The target is the glycine cleavage system H protein: MLLPKELKYSAEHEWVKAEGTRARIGITDFAQSELGDIVFIELPEVGDEVTAGEAFGSIESVKTVSDLYSPVTGQVVEVNKELEDNLEWVNESPYEKGWMIVVEMSDPSELERLLSAEEYEAKYKKD

The starting design is a 64-residue minibinder: PGREDLSEEQLDFLASLSHDEFIQFMRQQMREAAKLRSGVRMRAARYSYLYGMYLIYLELQRER

The two are predicted to dock like this:
């Protein structure tokens, strides 16, 4: 399972890269593999508020529709606008080009409730 | 949609697409639909359209 060690992970399959007071967010390689080819995404706008555990957007593949849940609380300060024309990046580059939003965290302690790479792998690895 | 909701021309077009071409076609359709409509009901309708087209596409590929 591809899981960068420097990231934190939610039970809803979002990854978080802490960048000072900001959190960069996307979905895991595992999540994209389960969804299949992405055909549509809905993301918030810069300035929107997001709340830990609540949906910030949605993602659609040929197989299913899924909500995207924020792992942290704060205000959206960046959105990956290029994804609308490059949806394959979510499948091909989930941890690099496939990032979705950046949030200015109002409660950085929420990162402590997230899973490490090892904890995430232990919960979702299957033989 | 069901297969009976499409013209022979539309079915021939879908049948001609490779998997990658079908995904790109559906991405374009979803992007165009999003420009014209928004809201929670539109998400459900959009997905119903996507899934229906996918099932039709798979059926057409089995016939080739």
């Amino acid at each position: 399972m591809l899981l960068p060690k420097e990231l934190k992970y939610s039970a809803e399959h979002e990854w978080v890269k802490a960048e000072g007071t900001r959190a960069r967010i996307g979905i895991t390689d595992f999540a994209q593999s389960e969804l299949g080819d992405i055909v549509f995404i809905e993301l918030p706008e810069v300035g929107d508020e997001v709340t830990a555990g609540e949906a910030f957007g949605s993602i659609e593949s040929v197989k299913t529709v899924s909500d995207l849940y924020s792992p942290v609380t704060g205000q959206v300060v960046e959105v990956n606008k290029e994804l609308e024309d490059n949806l394959e990046w979510v499948n091909e580059s989930p941890y690099e080009k496939g990032w979705m939003i950046v949030v200015e965290m109002s409660d950085p302690s929420e990162l402590e409730r997230l899973l490490s790479a090892e904890e995430y792998e232990a919960k979702y690895k299957k033989d | 949609p069901g297969r009976e909701d499409l013209s022979e021309e539309q079915l021939d077009f879908l049948a001609s697409l490779s998997h990658d071409e079908f995904i790109q076609f559906m991405r374009q359709q979803m992007r165009e639909a999003a420009k014209l409509r928004s809201g929670v009901r539109m998400r459900a309708a959009r997905y119903s359209y996507l899934y229906g087209m996918y099932l039709i596409y798979l059926e057409l590929q089995r016939e080739r």

The target's site combines hydrophobic V39, F40 and V65 on strands, a loop bearing V62 and K63, and acidic residues including D37, E42, E60, D67 and E88. The binder meets it with its second and third helices. All structures and binding outcomes here are computed, not measured in a laboratory.

What happens with M30→A, Y47→F and L50→V? Binder M30 touches target F40, Y47 hydrogen-bonds to the backbone of target K63 and T64 while resting against T64 and V65, and L50 contacts target V39 and V62.

The mutant ranks far higher and becomes the baseline. A30 still meets target F40, F47 lies against target K63, T64 and V65 without the hydrogen bonds, and V50 keeps only target V62. Binder Y51 gains target K63, while binder I23 loses target V39. Smaller side chains may let the helices settle better, but no single change can be credited.

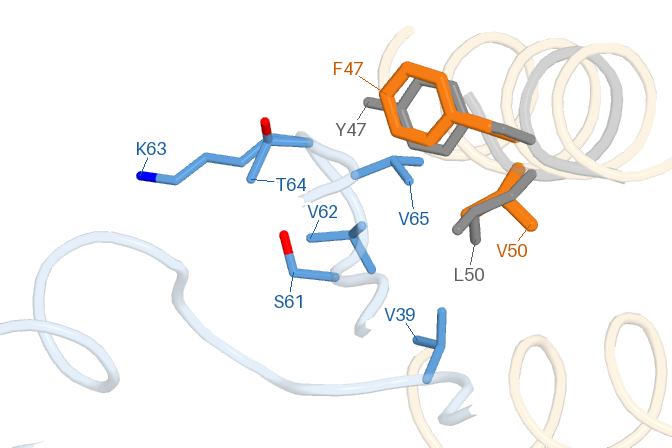
Y47→F and L50→V near target V39 and V62 to V65, with old side chains gray, new ones orange and target residues blue. These views use one predicted model apiece and draw its polar contacts as dashes; the text follows the consensus of the predictions, so the two can differ.

Binder R37 sits in a loop, without steady target contact. Does R37→G matter?

The modelled interface improves, and G37 joins the baseline. Glycine makes no steady contact either, so contacts do not explain the gain. Its flexibility may suit the turn between the helices.

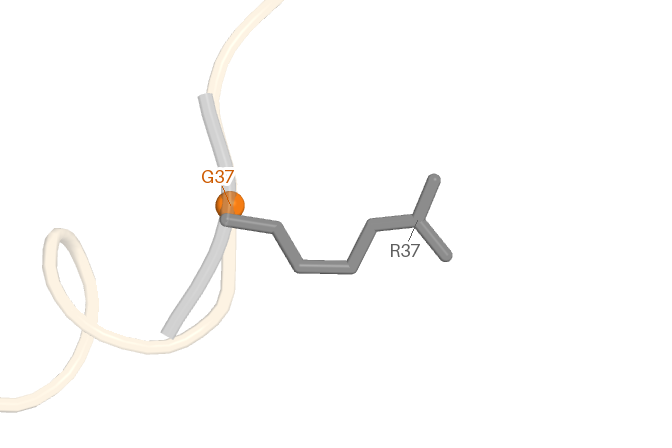
R37→G, with no target residue close enough to draw.

How does V50→I fare, where the third-helix valine touches target V62?

It ranks about the same, so V50 stays. Isoleucine's extra carbon reaches target V39 as well as V62, apparently to little benefit.

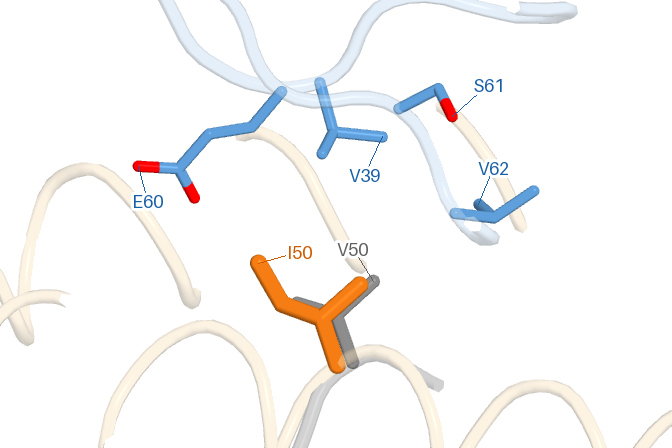
V50→I near target V39 and V62.

Binder A34, on the second helix, rests against target F40. What follows from A34→Y?

This mutant is predicted to bind worse, and alanine remains. Tyrosine touches both F40 and E42 on the target, but its ring may crowd a spot better suited to a methyl group.

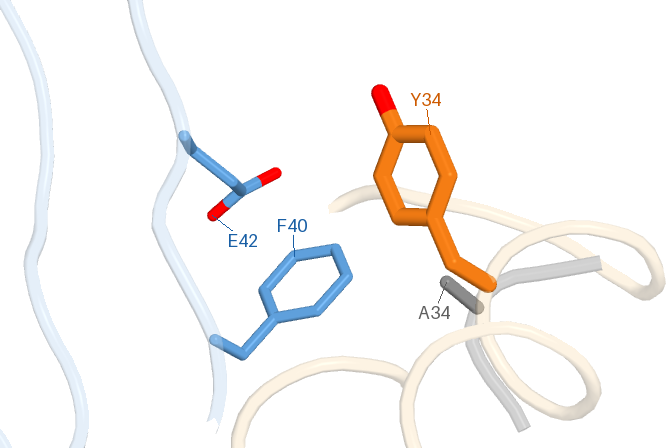
A34→Y beside target F40 and E42.

What about I23→H, R27→A and R31→N along the second helix? I23 touches target D37. R27 hydrogen-bonds to the backbone of target I38, lies against V39 and L87, and forms a salt bridge with E88. R31 only grazes target F40 and E84.

The mutant ranks far lower and is set aside. It cannot be placed reliably on the target, so its contacts are unknown. Losing R27's network is a plausible cause, though the other changes may contribute.

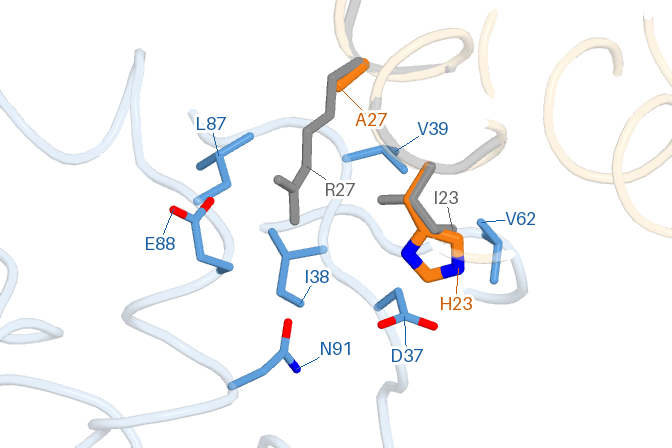
R27→A and I23→H, laid onto the baseline's pose, near target D37, I38, V39 and E88.

How do R31→L, F47→V and Y54→V compare with the baseline? R31 skims target F40 and E84, F47 covers target K63, T64 and V65, and Y54 meets target V62.

The modelled interface deteriorates sharply, so none is kept. L31 touches target E84 and V54 still reaches target V62, but V47 retains only target V65. Binder R43 and V50 also lose target V65 and V62, respectively. Short valines probably cannot cover this loop as the aromatic rings do, although the three effects are not separable.

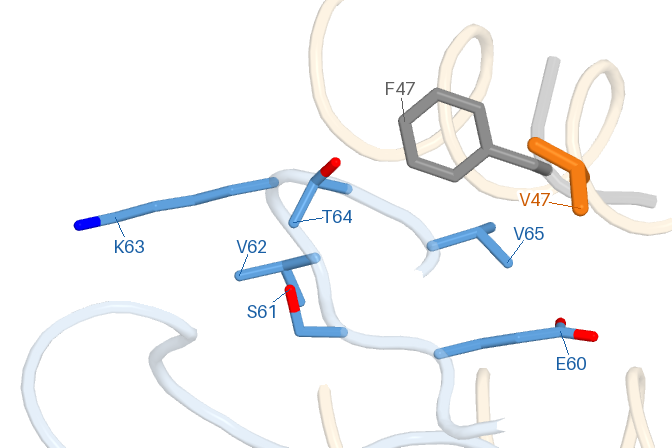
F47→V beside target K63, T64 and V65.

What does Y54→L do alone, replacing the third-helix ring that meets target V62?

The mutant is expected to be a weaker binder, and Y54 stays. Leucine also touches target V62, suggesting that a broad, flat ring fits here better than a branched side chain.

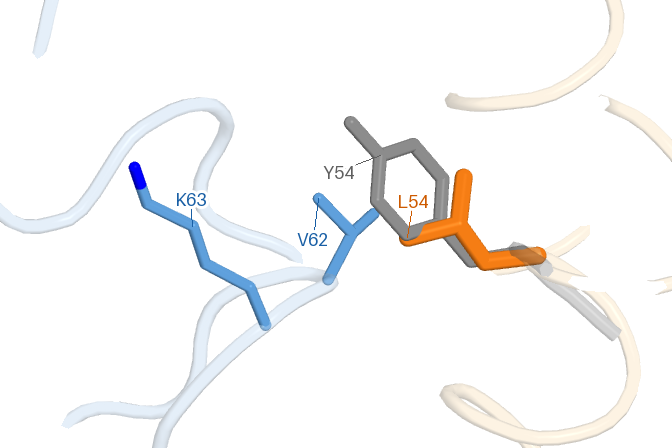
Y54→L near target V62 and K63.

Binder Q10, on the first helix, has no lasting target contact. What is the effect of Q10→E?

The ranking hardly moves, and Q10 is retained. Glutamate also stays off the target, so its charge is probably too remote to matter.

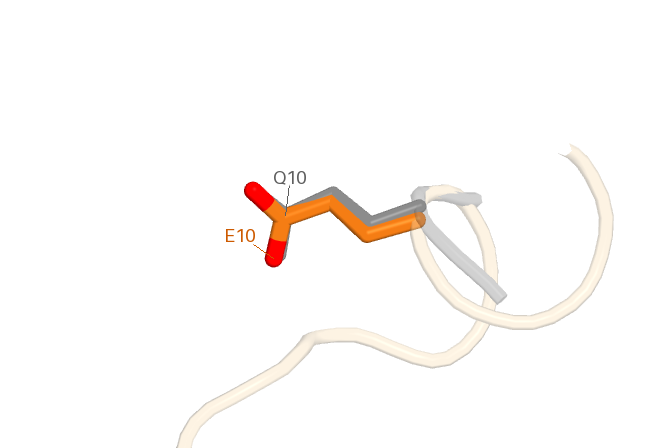
Q10→E, with no target residue within drawing range.

Binder A33 lies on the second helix and likewise lacks steady target contact. How does A33→M fare?

It ranks better and becomes the baseline. Methionine makes no steady contact itself, but binder R43 gains a salt bridge to target E42, and binder V50 now reaches target V39. The benefit seems indirect, perhaps through altered packing between the binder's helices.

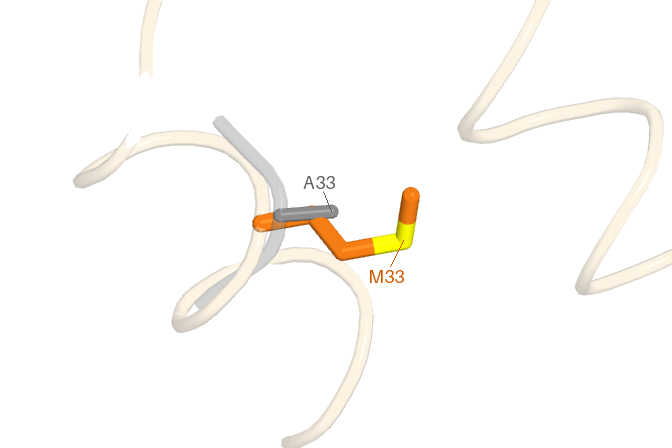
A33→M, with no target residue near enough to show.

What comes of R27→L, R46→F and F47→L? R27 engages target I38, V39, L87 and E88. R46 rests on target F40 and forms salt bridges with E42 and E60, while F47 spans target K63 to V65.

Predicted binding is far worse, and the baseline stands. No trustworthy bound arrangement emerges from which to read contacts. Hydrophobic replacements cannot pair with the target's acids, which may explain the result together with the loss of the ring at binder position 47.

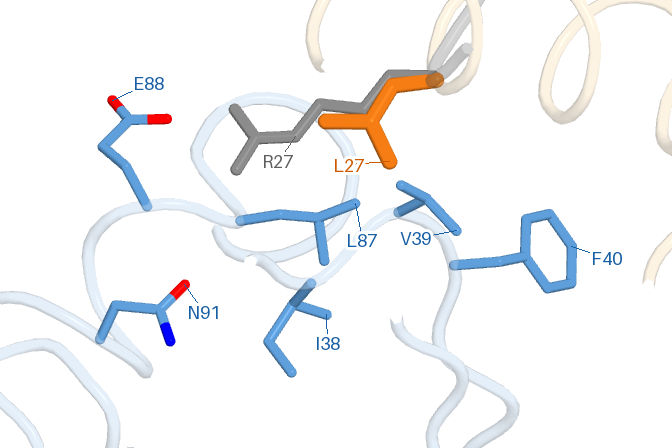
R27→L, laid onto the baseline's pose, near target I38, V39, L87 and E88.

Where does a mutant with A30→L, R43→N and Y51→L rank? A30 touches target F40. R43 forms salt bridges with target E42 and D67, hydrogen-bonds to S58, and lies against S58 and V65. Y51 contacts target K63.

It ranks far worse and is dropped. L30 meets target V39 and F40, and binder I23 regains target V39. However, N43 only brushes target E42, and L51 has no steady contact. Short, neutral asparagine cannot reproduce arginine's salt bridges, a likely cost, though either leucine could also hurt.

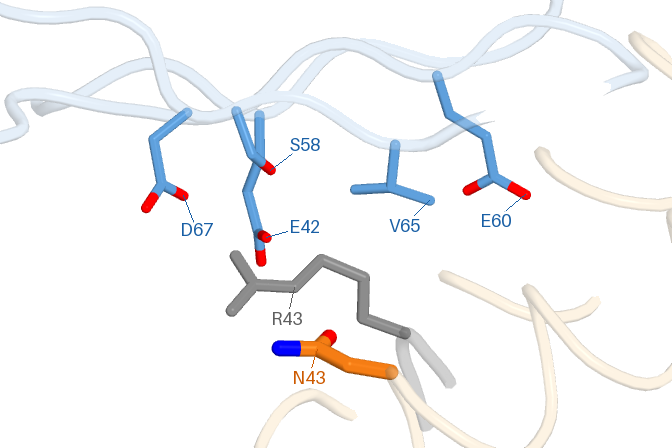
R43→N near target E42, S58, V65 and D67.

And R27→A, R46→L and Y51→L? R27 holds target I38, V39, L87 and E88, R46 engages target F40, E42 and E60, and Y51 leans on target K63.

A much weaker binder is expected, so the baseline is unchanged. A27 keeps only target V39, L46 keeps only target F40, and L51 scarcely reaches target V62 and K63. Binder R43 also loses its bridge to target E42 and its packing against S58. Lost charge pairing is again a likely cause, though no change is isolated.

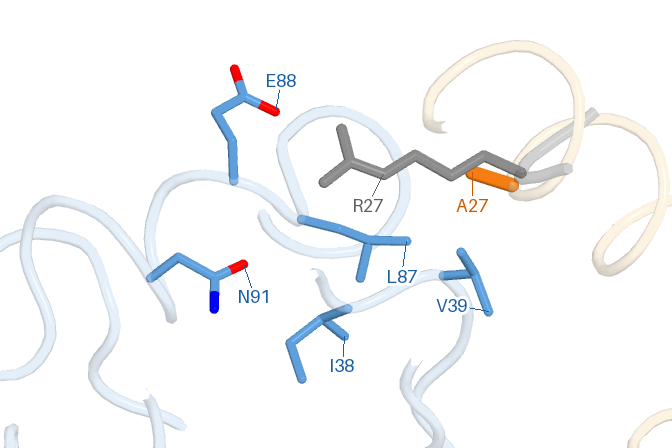
R27→A beside target I38, V39, L87 and E88.

Does Q29→E matter, at a second-helix position without steady target contact?

The modelled interface is about as good as before, and Q29 remains. Glutamate finds no steady partner either, presumably keeping clear of the target's acids.

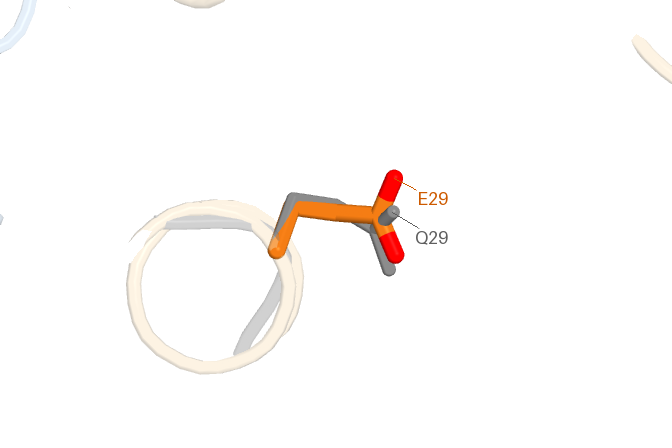
Q29→E, with no target residue close enough to appear.

Binder H19, on the second helix, hydrogen-bonds to target D37. What happens with H19→F?

The two designs rank roughly level, so histidine stays. Phenylalanine rests against target D37 without the hydrogen bond, suggesting that the bond adds little or that packing compensates.

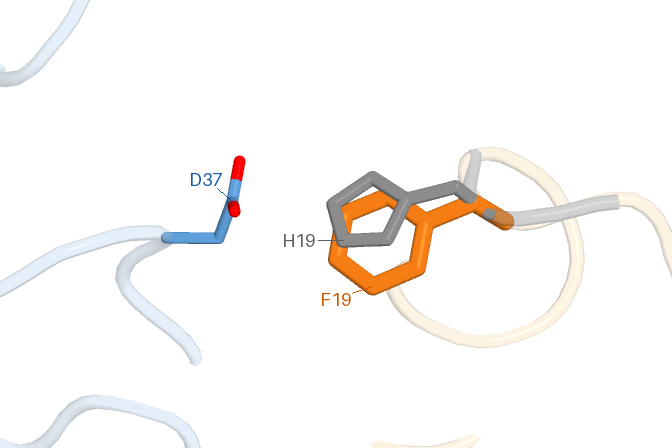
H19→F beside target D37.

What if Y54→F removes the hydroxyl from the binder ring touching target V62?

Predicted binding is essentially unchanged, and Y54 is kept. Phenylalanine preserves the contact. Since leucine ranks lower here, the ring appears to matter more than the hydroxyl.

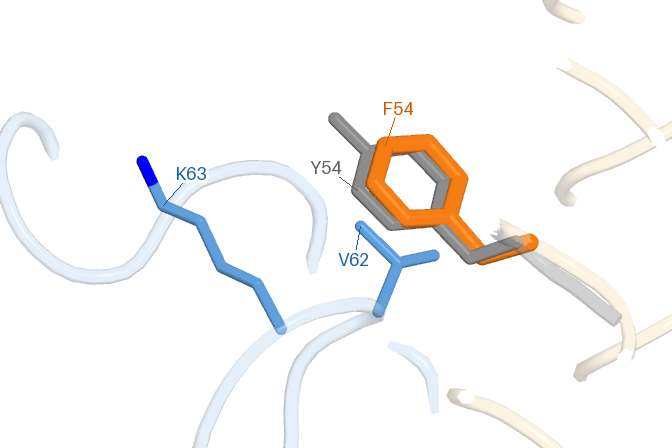
Y54→F near target V62 and K63.

How does R31→K fare, given that this arginine only skims target F40 and E84?

It ranks alongside the baseline, which keeps R31. Lysine forms a salt bridge with target D85, but such a pair at the interface's edge may gain little over contact with water.

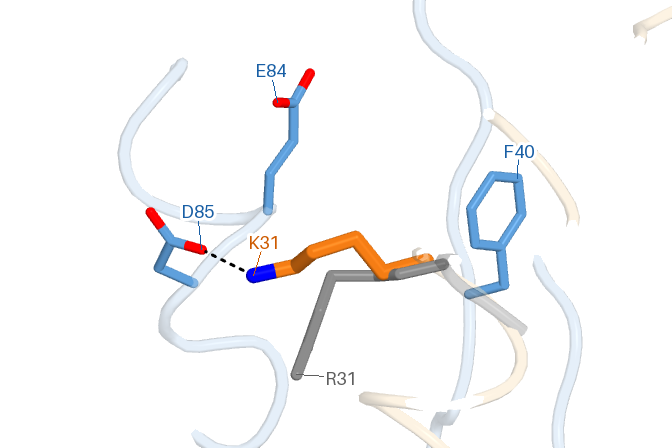
R31→K near target F40, E84 and D85.

The best design overall carries M30→A, A33→M, R37→G, Y47→F and L50→V. It ranks far higher than the start, and its interface is predicted with confidence.

Its sequence is: PGREDLSEEQLDFLASLSHDEFIQFMRQQAREMAKLGSGVRMRAARFSYVYGMYLIYLELQRER

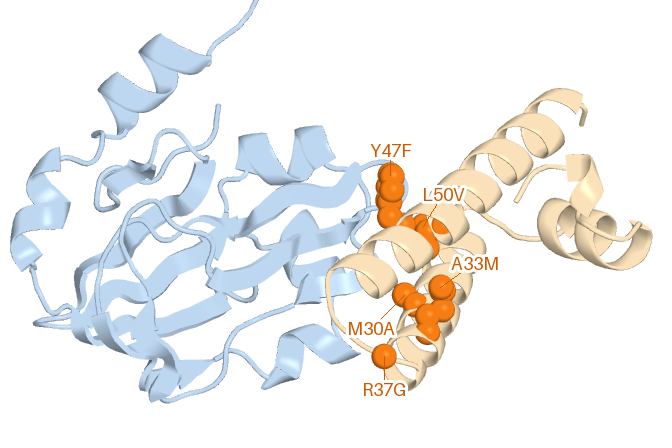
The final complex, with the target pale blue, the binder pale orange and side chains that differ from the start as orange spheres.

The predictions favor a binder that covers the target's hydrophobic patch and reaches the surrounding acids with long, positive side chains. Binder R27 pairs with target E88, R43 with target E42 and D67, and R46 with target E42 and E60. Every mutant lacking any of these arginines ranks far lower, though each carries other changes too.

Along target V62 to V65, the predictions favor aromatic rings at binder positions 47, 51 and 54, with the clearest evidence at 54, and valine or isoleucine at 50. Alanines at binder positions 30 and 34 suit target F40, while binder M33 and G37 appear to help indirectly. Binder positions 10, 19, 29 and 31 tolerate the single changes tried. The predictions argue against neutralizing the three arginines, trading the rings for branched side chains, or placing a bulky ring at binder position 34.